The target is very short patch repair endonuclease.

Target sequence: MSHIRGKETSIEVLVRSYLFRHGLRFRKNDRRYPGHPDVVLPKWRTIVFVNGCFWHVHANCKAFSRPKSNVEFWSVKLMRNGERDRLQHTQLVADGWRVIVVWECELAKPVREARLARLYDQITATPDGQPGIIDDTIPAGSKGEPGAIE

Starting minibinder sequence: QYNMGGFSPSLVKKYNKVEKDFDKLLDRVMRKGKATKKEHKEFKEFRKKFKKLFKEFEKELAAQ

Structure prediction before any mutation:
Amino acid sequence: MSHIRGKETSIEVLVRSYLFRHGLRFRKNDRRYPGHPDVVLPKWRTIVFVNGCFWHVHANCKAFSRPKSNVEFWSVKLMRNGERDRLQHTQLVADGWRVIVVWECELAKPVREARLARLYDQITATPDGQPGIIDDTIPAGSKGEPGAIE
Amino acid sequence: QYNMGGFSPSLVKKYNKVEKDFDKLLDRVMRKGKATKKEHKEFKEFRKKFKKLFKEFEKELAAQ
């Protein structure tokens, strides 16, 4: 997966195609928002990030392995990416957005359709008006806490 | 180019310069396959710079 975010990669296209086919309208790769989110749905006050597991440092992810060479340099680049994501998501939540994170490993073929159906429900649910971060790979009660790989 | 809307322009500009300079260092090291002693020293300075910058971003976010 390319480390260039926001262009037509396979996992971003999978998400956008599913949402479009199911009647949702959105802006893609909107540069006006922190992180240039893959999907912005103003009607639902919802932003979706589609994250590669390596580049965005997916915590406890079996699909992600640490680099084997130039480890200290990669650790700084990955730390930067993880901290930047955290700041961007926090900023969006403070601005009143629901932020949904969909990880590359959640879109592997055996689990893809179930995850996309759940994403649709997460977008179209009528929340109690509370912005927040939804990441199904983080256990309940630990969202917003460190899950980064050291 | 990293977009950090809502933060002070000077902080964002400083972050973008540090990010660009670090990416150049990483690219040089990756092309050569190993880092020199000088480049390891530069790496340590970039790590400190990023840690400081993210603390500054957190301060600005808390003040909003």
């Amino acid at each position: 997966m390319s480390h260039i975010r926001g262009k037509e990669t396979s996992i971003e296209v999978l998400v956008r195609s599913y949402l479009f086919r199911h009647g949702l309208r959105f802006r893609k790769n909107d540069r006006r928002y922190p992180g240039h989110p893959d999907v912005v749905l103003p009607k639902w006050r919802t932003i979706v990030f589609v994250n590669g597991c390596f580049w965005h440092v997916h915590a406890n992810c079996k699909a992600f392995s640490r680099p084997k060479s130039n480890v200290e340099f990669w650790s700084v680049k990955l730390m930067r990416n993880g901290e930047r994501d955290r700041l961007q998501h926090t900023q969006l939540v403070a601005d009143g957005w629901r932020v949904i994170v969909v990880w590359e490993c959640e879109l592997a073929k055996p689990v893809r359709e179930a995850r996309l159906a759940r994403l649709y429900d997460q977008i179209t649910a009528t929340p109690d008006g509370q912005p927040g971060i939804i990441d199904d790979t983080i256990p309940a009660g630990s969202k917003g806490e460190p899950g980064a790989i050291e | 180019q990293y977009n950090m809307g809502g933060f002070s322009p000077s902080l964002v500009k400083k972050y973008n310069k540090v990010e660009k300079d670090f990416d150049k260092l990483l690219d040089r090291v990756m092309r050569k396959g190993k880092a020199t002693k000088k480049e390891h020293k530069e790496f340590k300075e970039f790590r400190k710079k990023f840690k400081k910058l993210f603390k500054e971003f957190e301060k600005e976010l808390a003040a909003q």

All structures and binding effects described here were predicted by computation, and none was measured in a laboratory.

## Design 1: F54H

When the binder underwent F54H, its complex with the target was predicted to form far less readily. Phe54, in the binder's second helix, had rested against target Arg80, Glu83, Arg84 and Leu87, whereas the histidine variant could not be placed reliably. Even charged side chains have hydrocarbon stems, and these probably suited a nonpolar ring better than a smaller, polar one. The starting design remained the running best.

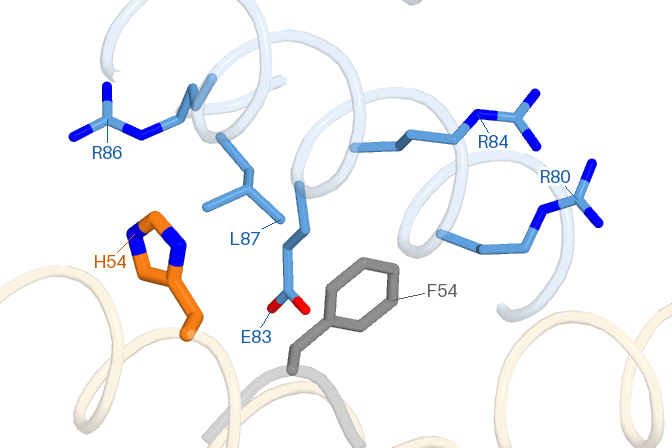
F54H beside target Arg80, Glu83, Arg84 and Leu87, with the old side chain gray, the new one orange and target residues blue. Throughout, dashed lines are the polar contacts of just the one model drawn; the text follows the consensus of the predictions, so the two can differ.

## Design 2: A35G

Computation for A35G gave tighter binding to the target. Ala35, in a binder loop, had made no lasting contact, and glycine only grazed target Asn70 and Phe73. Since glycine allows backbone angles that other residues resist, the gain may have come from the shape of the loop. This design became the running best.

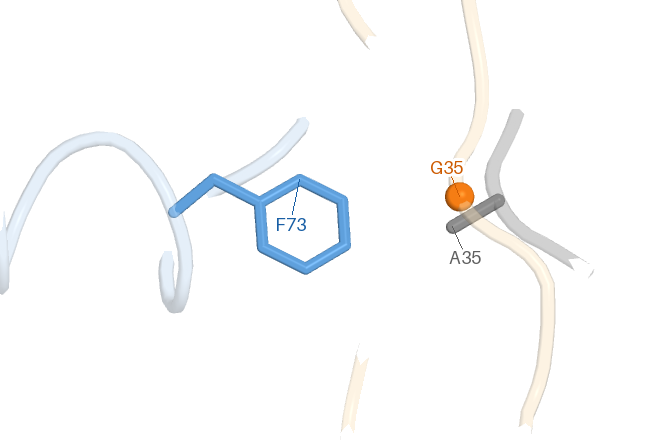
A35G beside target Phe73.

## Design 3: E39I

E39I was evaluated for its effect on binding, and the prediction was unfavorable. Glu39, in the binder's second helix, had brushed target Phe73, which isoleucine did not. Elsewhere, binder Asp23 lost its salt bridge to target Arg80, and binder Leu26 and Val29 parted from target Lys77 and Phe73, respectively. New packing by binder Phe22 and Lys51 apparently did not compensate, and Glu39 was kept.

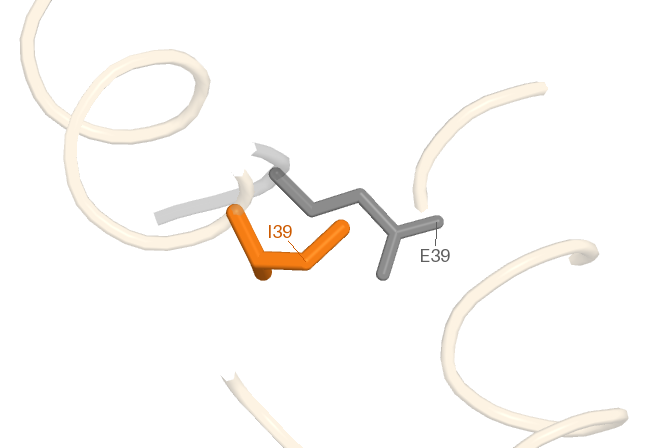
E39I, with no target residue near enough to be shown.

## Design 4: M4E

Carrying M4E, the binder was predicted to bind worse than the running best. Met4, in the binder's N-terminal loop, had lightly touched target Gln91, while glutamate found no stable partner. So faint a contact explains little, though a charged group may have been harder to accommodate near the interface. Methionine stayed.

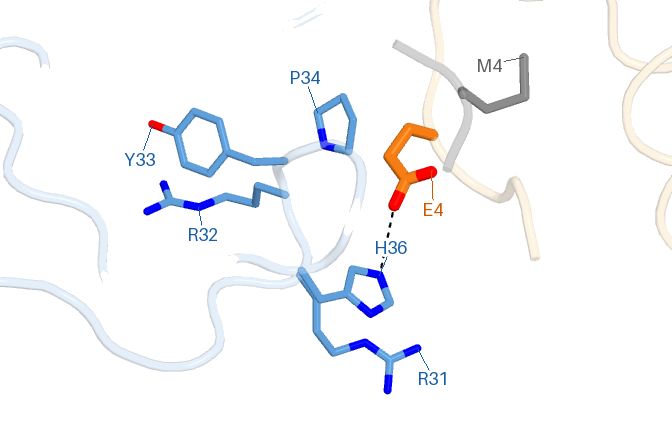
M4E near target Arg31, Arg32, Tyr33, Pro34 and His36.

## Design 5: R47V and F54Y

When the binder underwent R47V and F54Y, both in its second helix, the complex was expected to form much less readily. Binder Arg47 had hydrogen-bonded to target Ser75 and leaned on Val76, while binder Phe54 had covered target Arg80, Glu83, Arg84 and Leu87. The variant yielded no dependable arrangement and was dropped. Valine's short, helix-unfriendly side chain or tyrosine's added hydroxyl could have been responsible, but their effects were not separated.

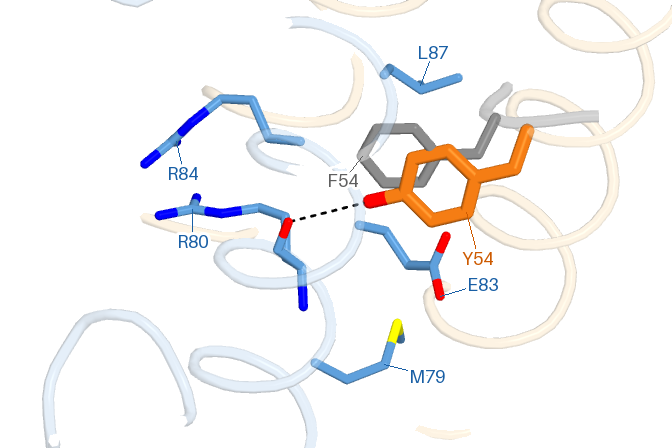
F54Y among target Met79, Arg80, Glu83, Arg84 and Leu87.

## Design 6: K44R

Computation for K44R gave essentially unaltered binding. Lys44, in the binder's second helix, had lain against target Glu72, and arginine added a salt bridge to that contact. Meanwhile, binder Phe22 gained packing with target Arg80, and binder Tyr2 lost it with target Arg84. Exposed salt bridges compete with water, which may explain why this one brought no net benefit. Lysine was retained.

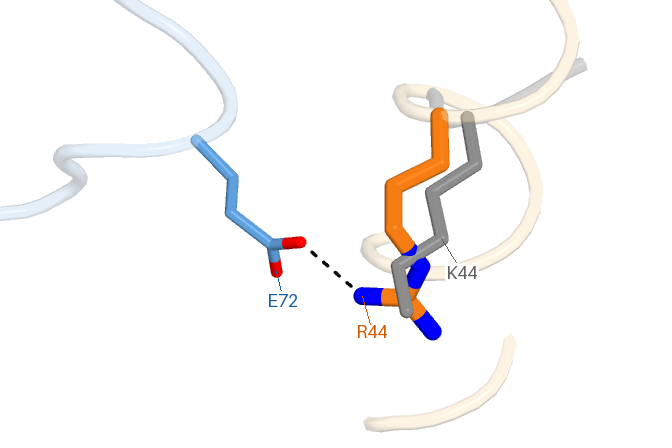
K44R beside target Glu72.

## Design 7: G35N

G35N was assessed, and its predicted effect on binding was unfavorable. Gly35 of the binder loop had only skimmed target Asn70 and Phe73. Asparagine formed a hydrogen bond to Asn70, but binder Glu19, Leu26 and Val29 lost their packing against target Arg80, Lys77 and Phe73, respectively. Glycine had now outperformed both alanine and asparagine, suggesting that backbone freedom or lack of bulk mattered more here than a hydrogen bond. It stayed in place.

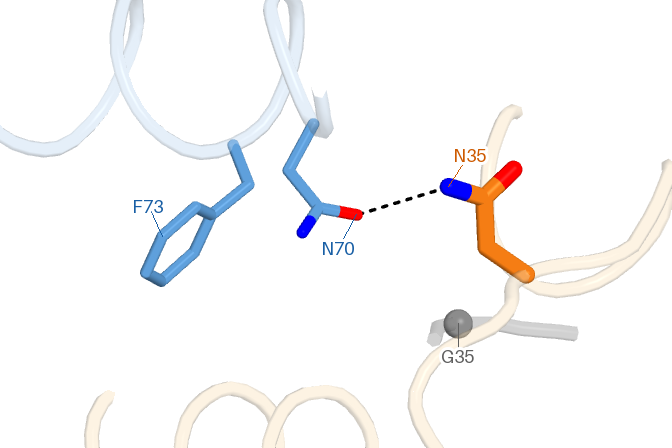
G35N beside target Asn70 and Phe73.

## Design 8: V29L and F54I

Carrying V29L and F54I, the binder was predicted to bind far worse than the running best. Val29, in its first helix, had contacted target Phe73, and its Phe54 had occupied the patch between target Arg80 and Leu87. No trustworthy complex emerged, and neither substitution was kept. Isoleucine is nonpolar but lacks a flat ring, so shape may have mattered at position 54, although the larger residue at 29 could also have been the cause.

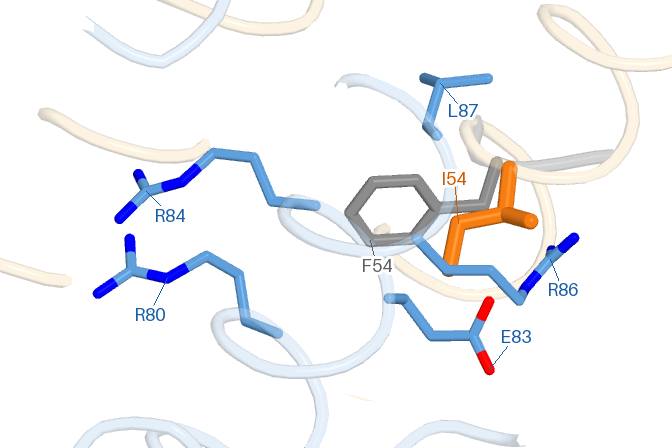
F54I, with the variant laid onto the earlier design's pose, near target Arg80, Glu83, Arg84 and Leu87.

## Design 9: F22Y

When the binder underwent F22Y, the modelled complex formed far less readily. Phe22, in the binder's first helix, had sat against target Val76 and Lys77, but with tyrosine the binder's position became uncertain. The only addition was a hydroxyl, which plausibly lacked either room or a hydrogen-bonding partner. The running best was unchanged.

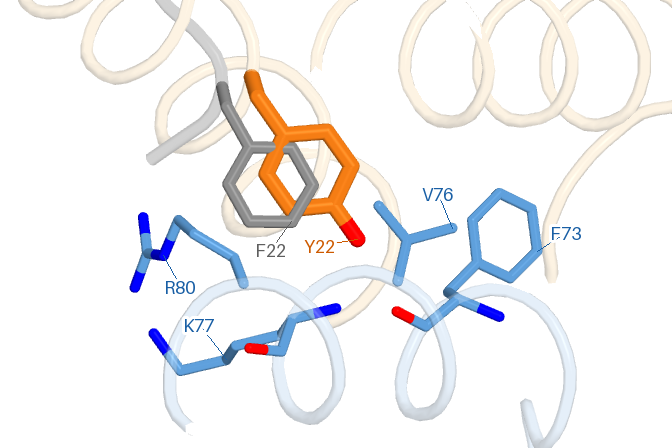
F22Y among target Phe73, Val76, Lys77 and Arg80.

## Design 10: Y15L

Computation for Y15L gave much weaker binding. Tyr15, in the binder's first helix, had made only glancing contact with target Arg80 and Arg84, yet the leucine variant had no convincing fit. Those contacts did not account for so large a loss. The ring may have supported the binder's own structure or the nearby salt bridges, and tyrosine was kept.

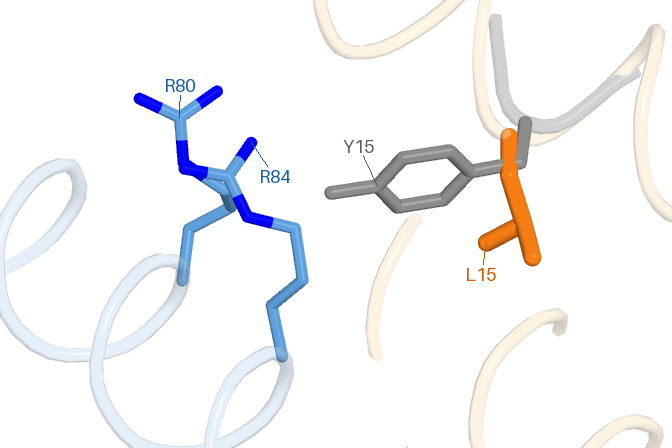
Y15L, with the variant laid onto the earlier design's pose, near target Arg80 and Arg84.

## Design 11: N3Y and G33L

N3Y and G33L were evaluated together, and the binding prediction was strongly unfavorable. Both positions lay in binder loops, where Asn3 had hydrogen-bonded to target His36 and Gly33 had just reached target Asn70. The variant could not be positioned with confidence and was set aside. Either a lost polar contact or a restricted loop backbone might explain this, but neither substitution was tested alone.

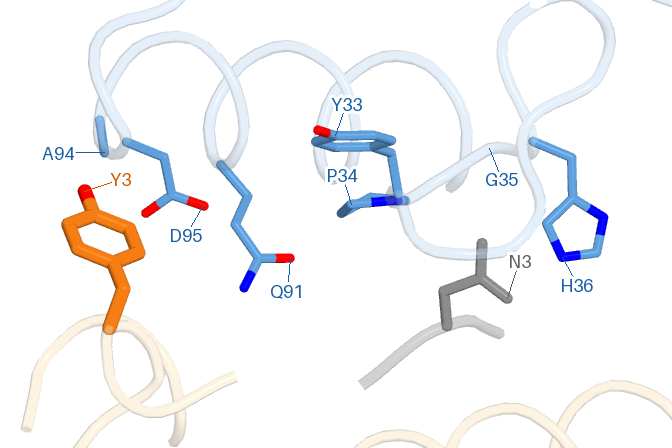
N3Y, with the variant laid onto the earlier design's pose, near target Tyr33, Pro34, His36 and Gln91.

## Design 12: L26F

Carrying L26F, the binder was predicted to bind far better than the running best. Leu26, in its first helix, had packed against target Lys77. Phenylalanine preserved that contact and also reached target Phe73 and Trp74. The larger ring probably filled space that leucine had left open, meeting aromatic partners well suited to it. This design, which also held A35G, became the running best.

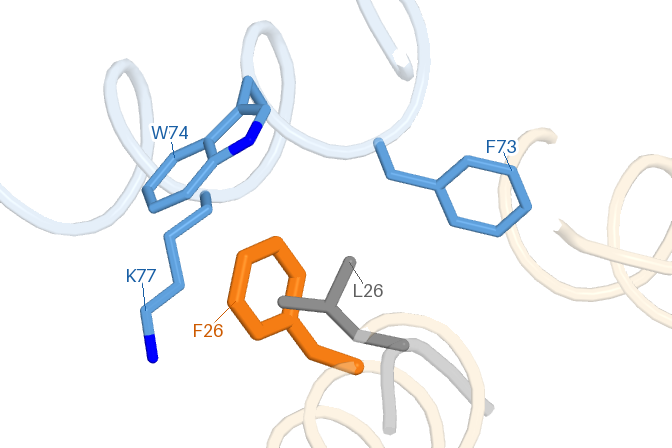
L26F beside target Phe73, Trp74 and Lys77.

## Design 13: R47L

When the binder underwent R47L, the complex was predicted to form about as readily as before. Leucine at this second-helix position gave up arginine's hydrogen bond to target Ser75 but still touched Val76. This suggested that nonpolar contact was sufficient, with the charge and hydrogen bond adding little. The substitution was not carried forward.

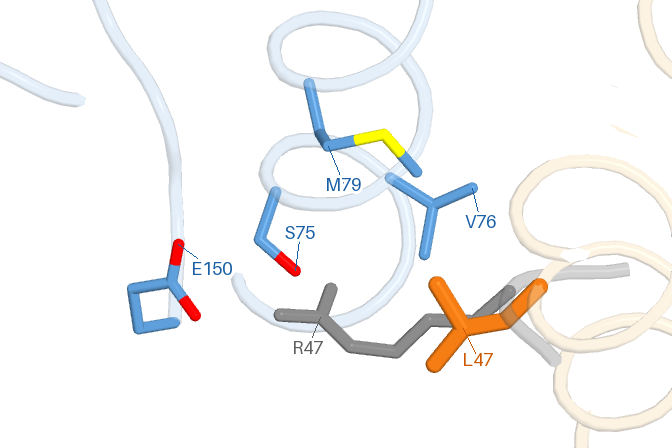
R47L near target Ser75, Val76 and Met79.

## Design 14: Y2Q and E58N

Computation for Y2Q with E58N gave tighter binding. In the binder's N-terminal loop, Tyr2 had lacked a steady contact in the running best, whereas glutamine lay against target Arg84 and hydrogen-bonded to Gln88. Neighboring binder Asn3 gained a hydrogen bond to the backbone of target Arg32, along with packing against Tyr33 and Pro34.

In the binder's second helix, Glu58 had formed a salt bridge with target Arg86 but sat near the like charge of Glu83. Neutral asparagine hydrogen-bonded to Arg86 and presumably relieved the repulsion. Either substitution could have driven the gain, and both entered the running best.

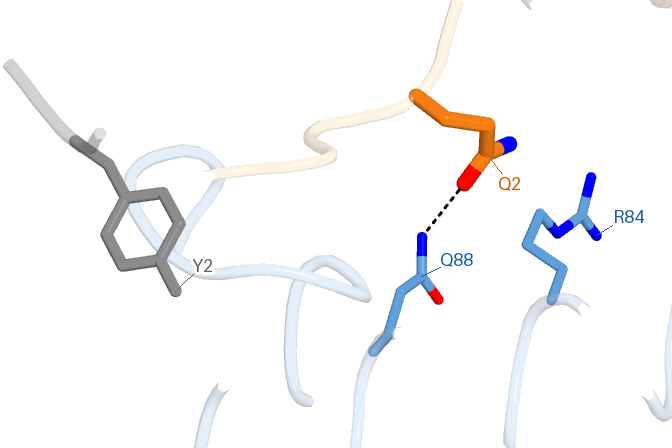
Y2Q, with the old binder laid onto the new pose, beside target Arg84 and Gln88.

## Design 15: R47K and F57H

R47K and F57H, both in the binder's second helix, were assessed, and the predicted effect on binding was highly unfavorable. Lysine kept arginine's contact with target Val76 and added Met79, while histidine, like phenylalanine, touched target Leu87. Elsewhere in the binder, Met30 and Leu61 gained packing, Phe43 and Phe54 lost some, and Asn3 lost a hydrogen bond to the backbone of target Arg31. A polar ring against Leu87 was a plausible culprit, but the tolerance of R47L did not clear R47K. Both substitutions were dropped.

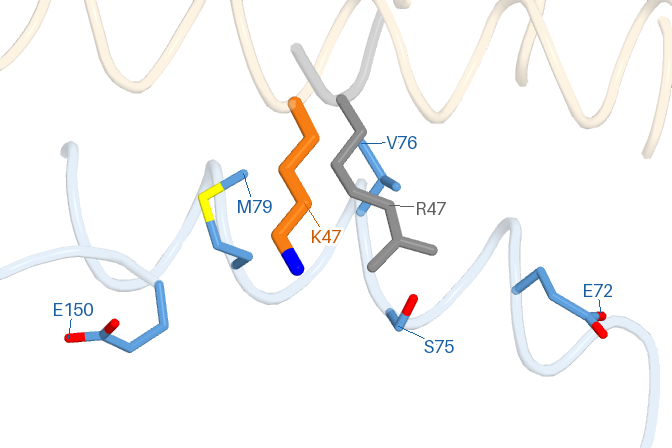
R47K near target Glu72, Ser75, Val76 and Met79.

## Design 16: Y15F

Carrying Y15F, the binder was expected to bind much like the running best. Both rings at this first-helix position rested on target Arg84. Taken with Y15L, the result suggested that the aromatic ring mattered and the hydroxyl was dispensable. Tyrosine remained.

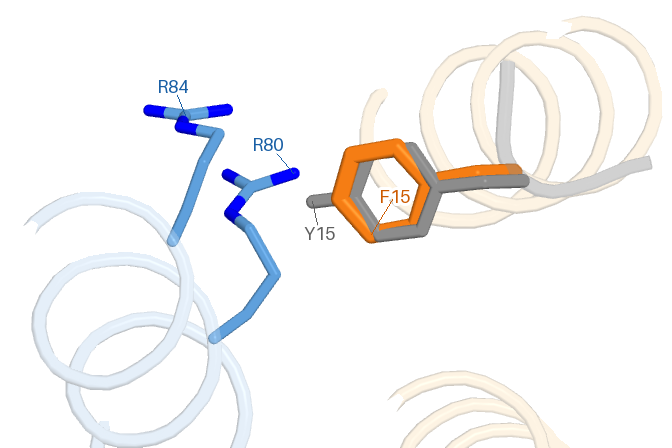
Y15F beside target Arg80 and Arg84.

## Design 17: H40Q

When the binder underwent H40Q, the modelled complex formed about as readily as that of the running best. His40, in the binder's second helix, had contacted target Phe73, and glutamine did the same, probably because the two polar side chains have similar reach. Histidine was kept.

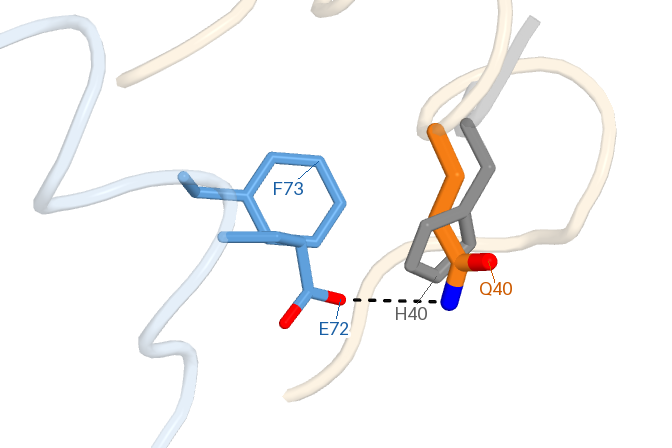
H40Q beside target Glu72 and Phe73.

## What the predictions favored

Design 14 ranked best overall. It carried Y2Q, L26F, A35G and E58N, had a confidently modelled interface, and was predicted to bind far better than the starting design.

Final sequence: QQNMGGFSPSLVKKYNKVEKDFDKLFDRVMRKGKGTKKEHKEFKEFRKKFKKLFKEFNKELAAQ

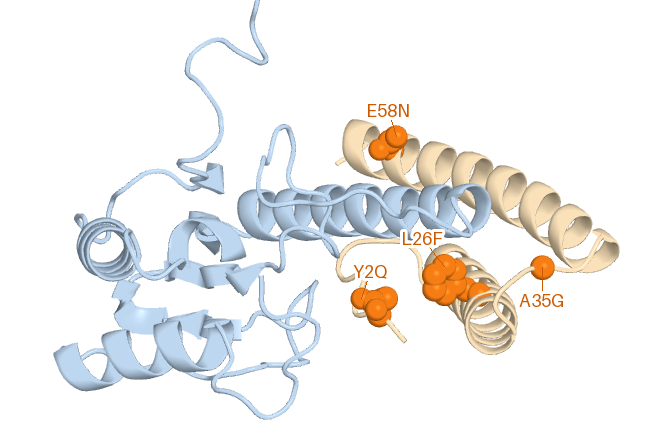
The whole final complex, with the target pale blue, the binder pale orange and the side chains that differ from the start as orange spheres.

The predictions favored aromatic binder side chains along the target helix from Phe73 to Leu87. Phenylalanine was preferred at binder positions 22, 26 and 54, and possibly 57, while position 15 accepted either tyrosine or phenylalanine. Beside these rings, binder Glu19 and Asp23, which were never varied, formed salt bridges with the target's basic patch of Lys77, Arg80 and Arg84.

At the binder's edges, the predictions favored glycine at 35, methionine over glutamate at 4, glutamate over isoleucine at 39, and the neutral amides Gln2 and Asn58 as a pair. Positions 40, 44 and 47 each tolerated a substitution that preserved their packing. The predictions argued against adding polarity to the rings at 22 and 54, replacing the ring at 15 with leucine, and gaining a loop hydrogen bond at the expense of packing along the helix.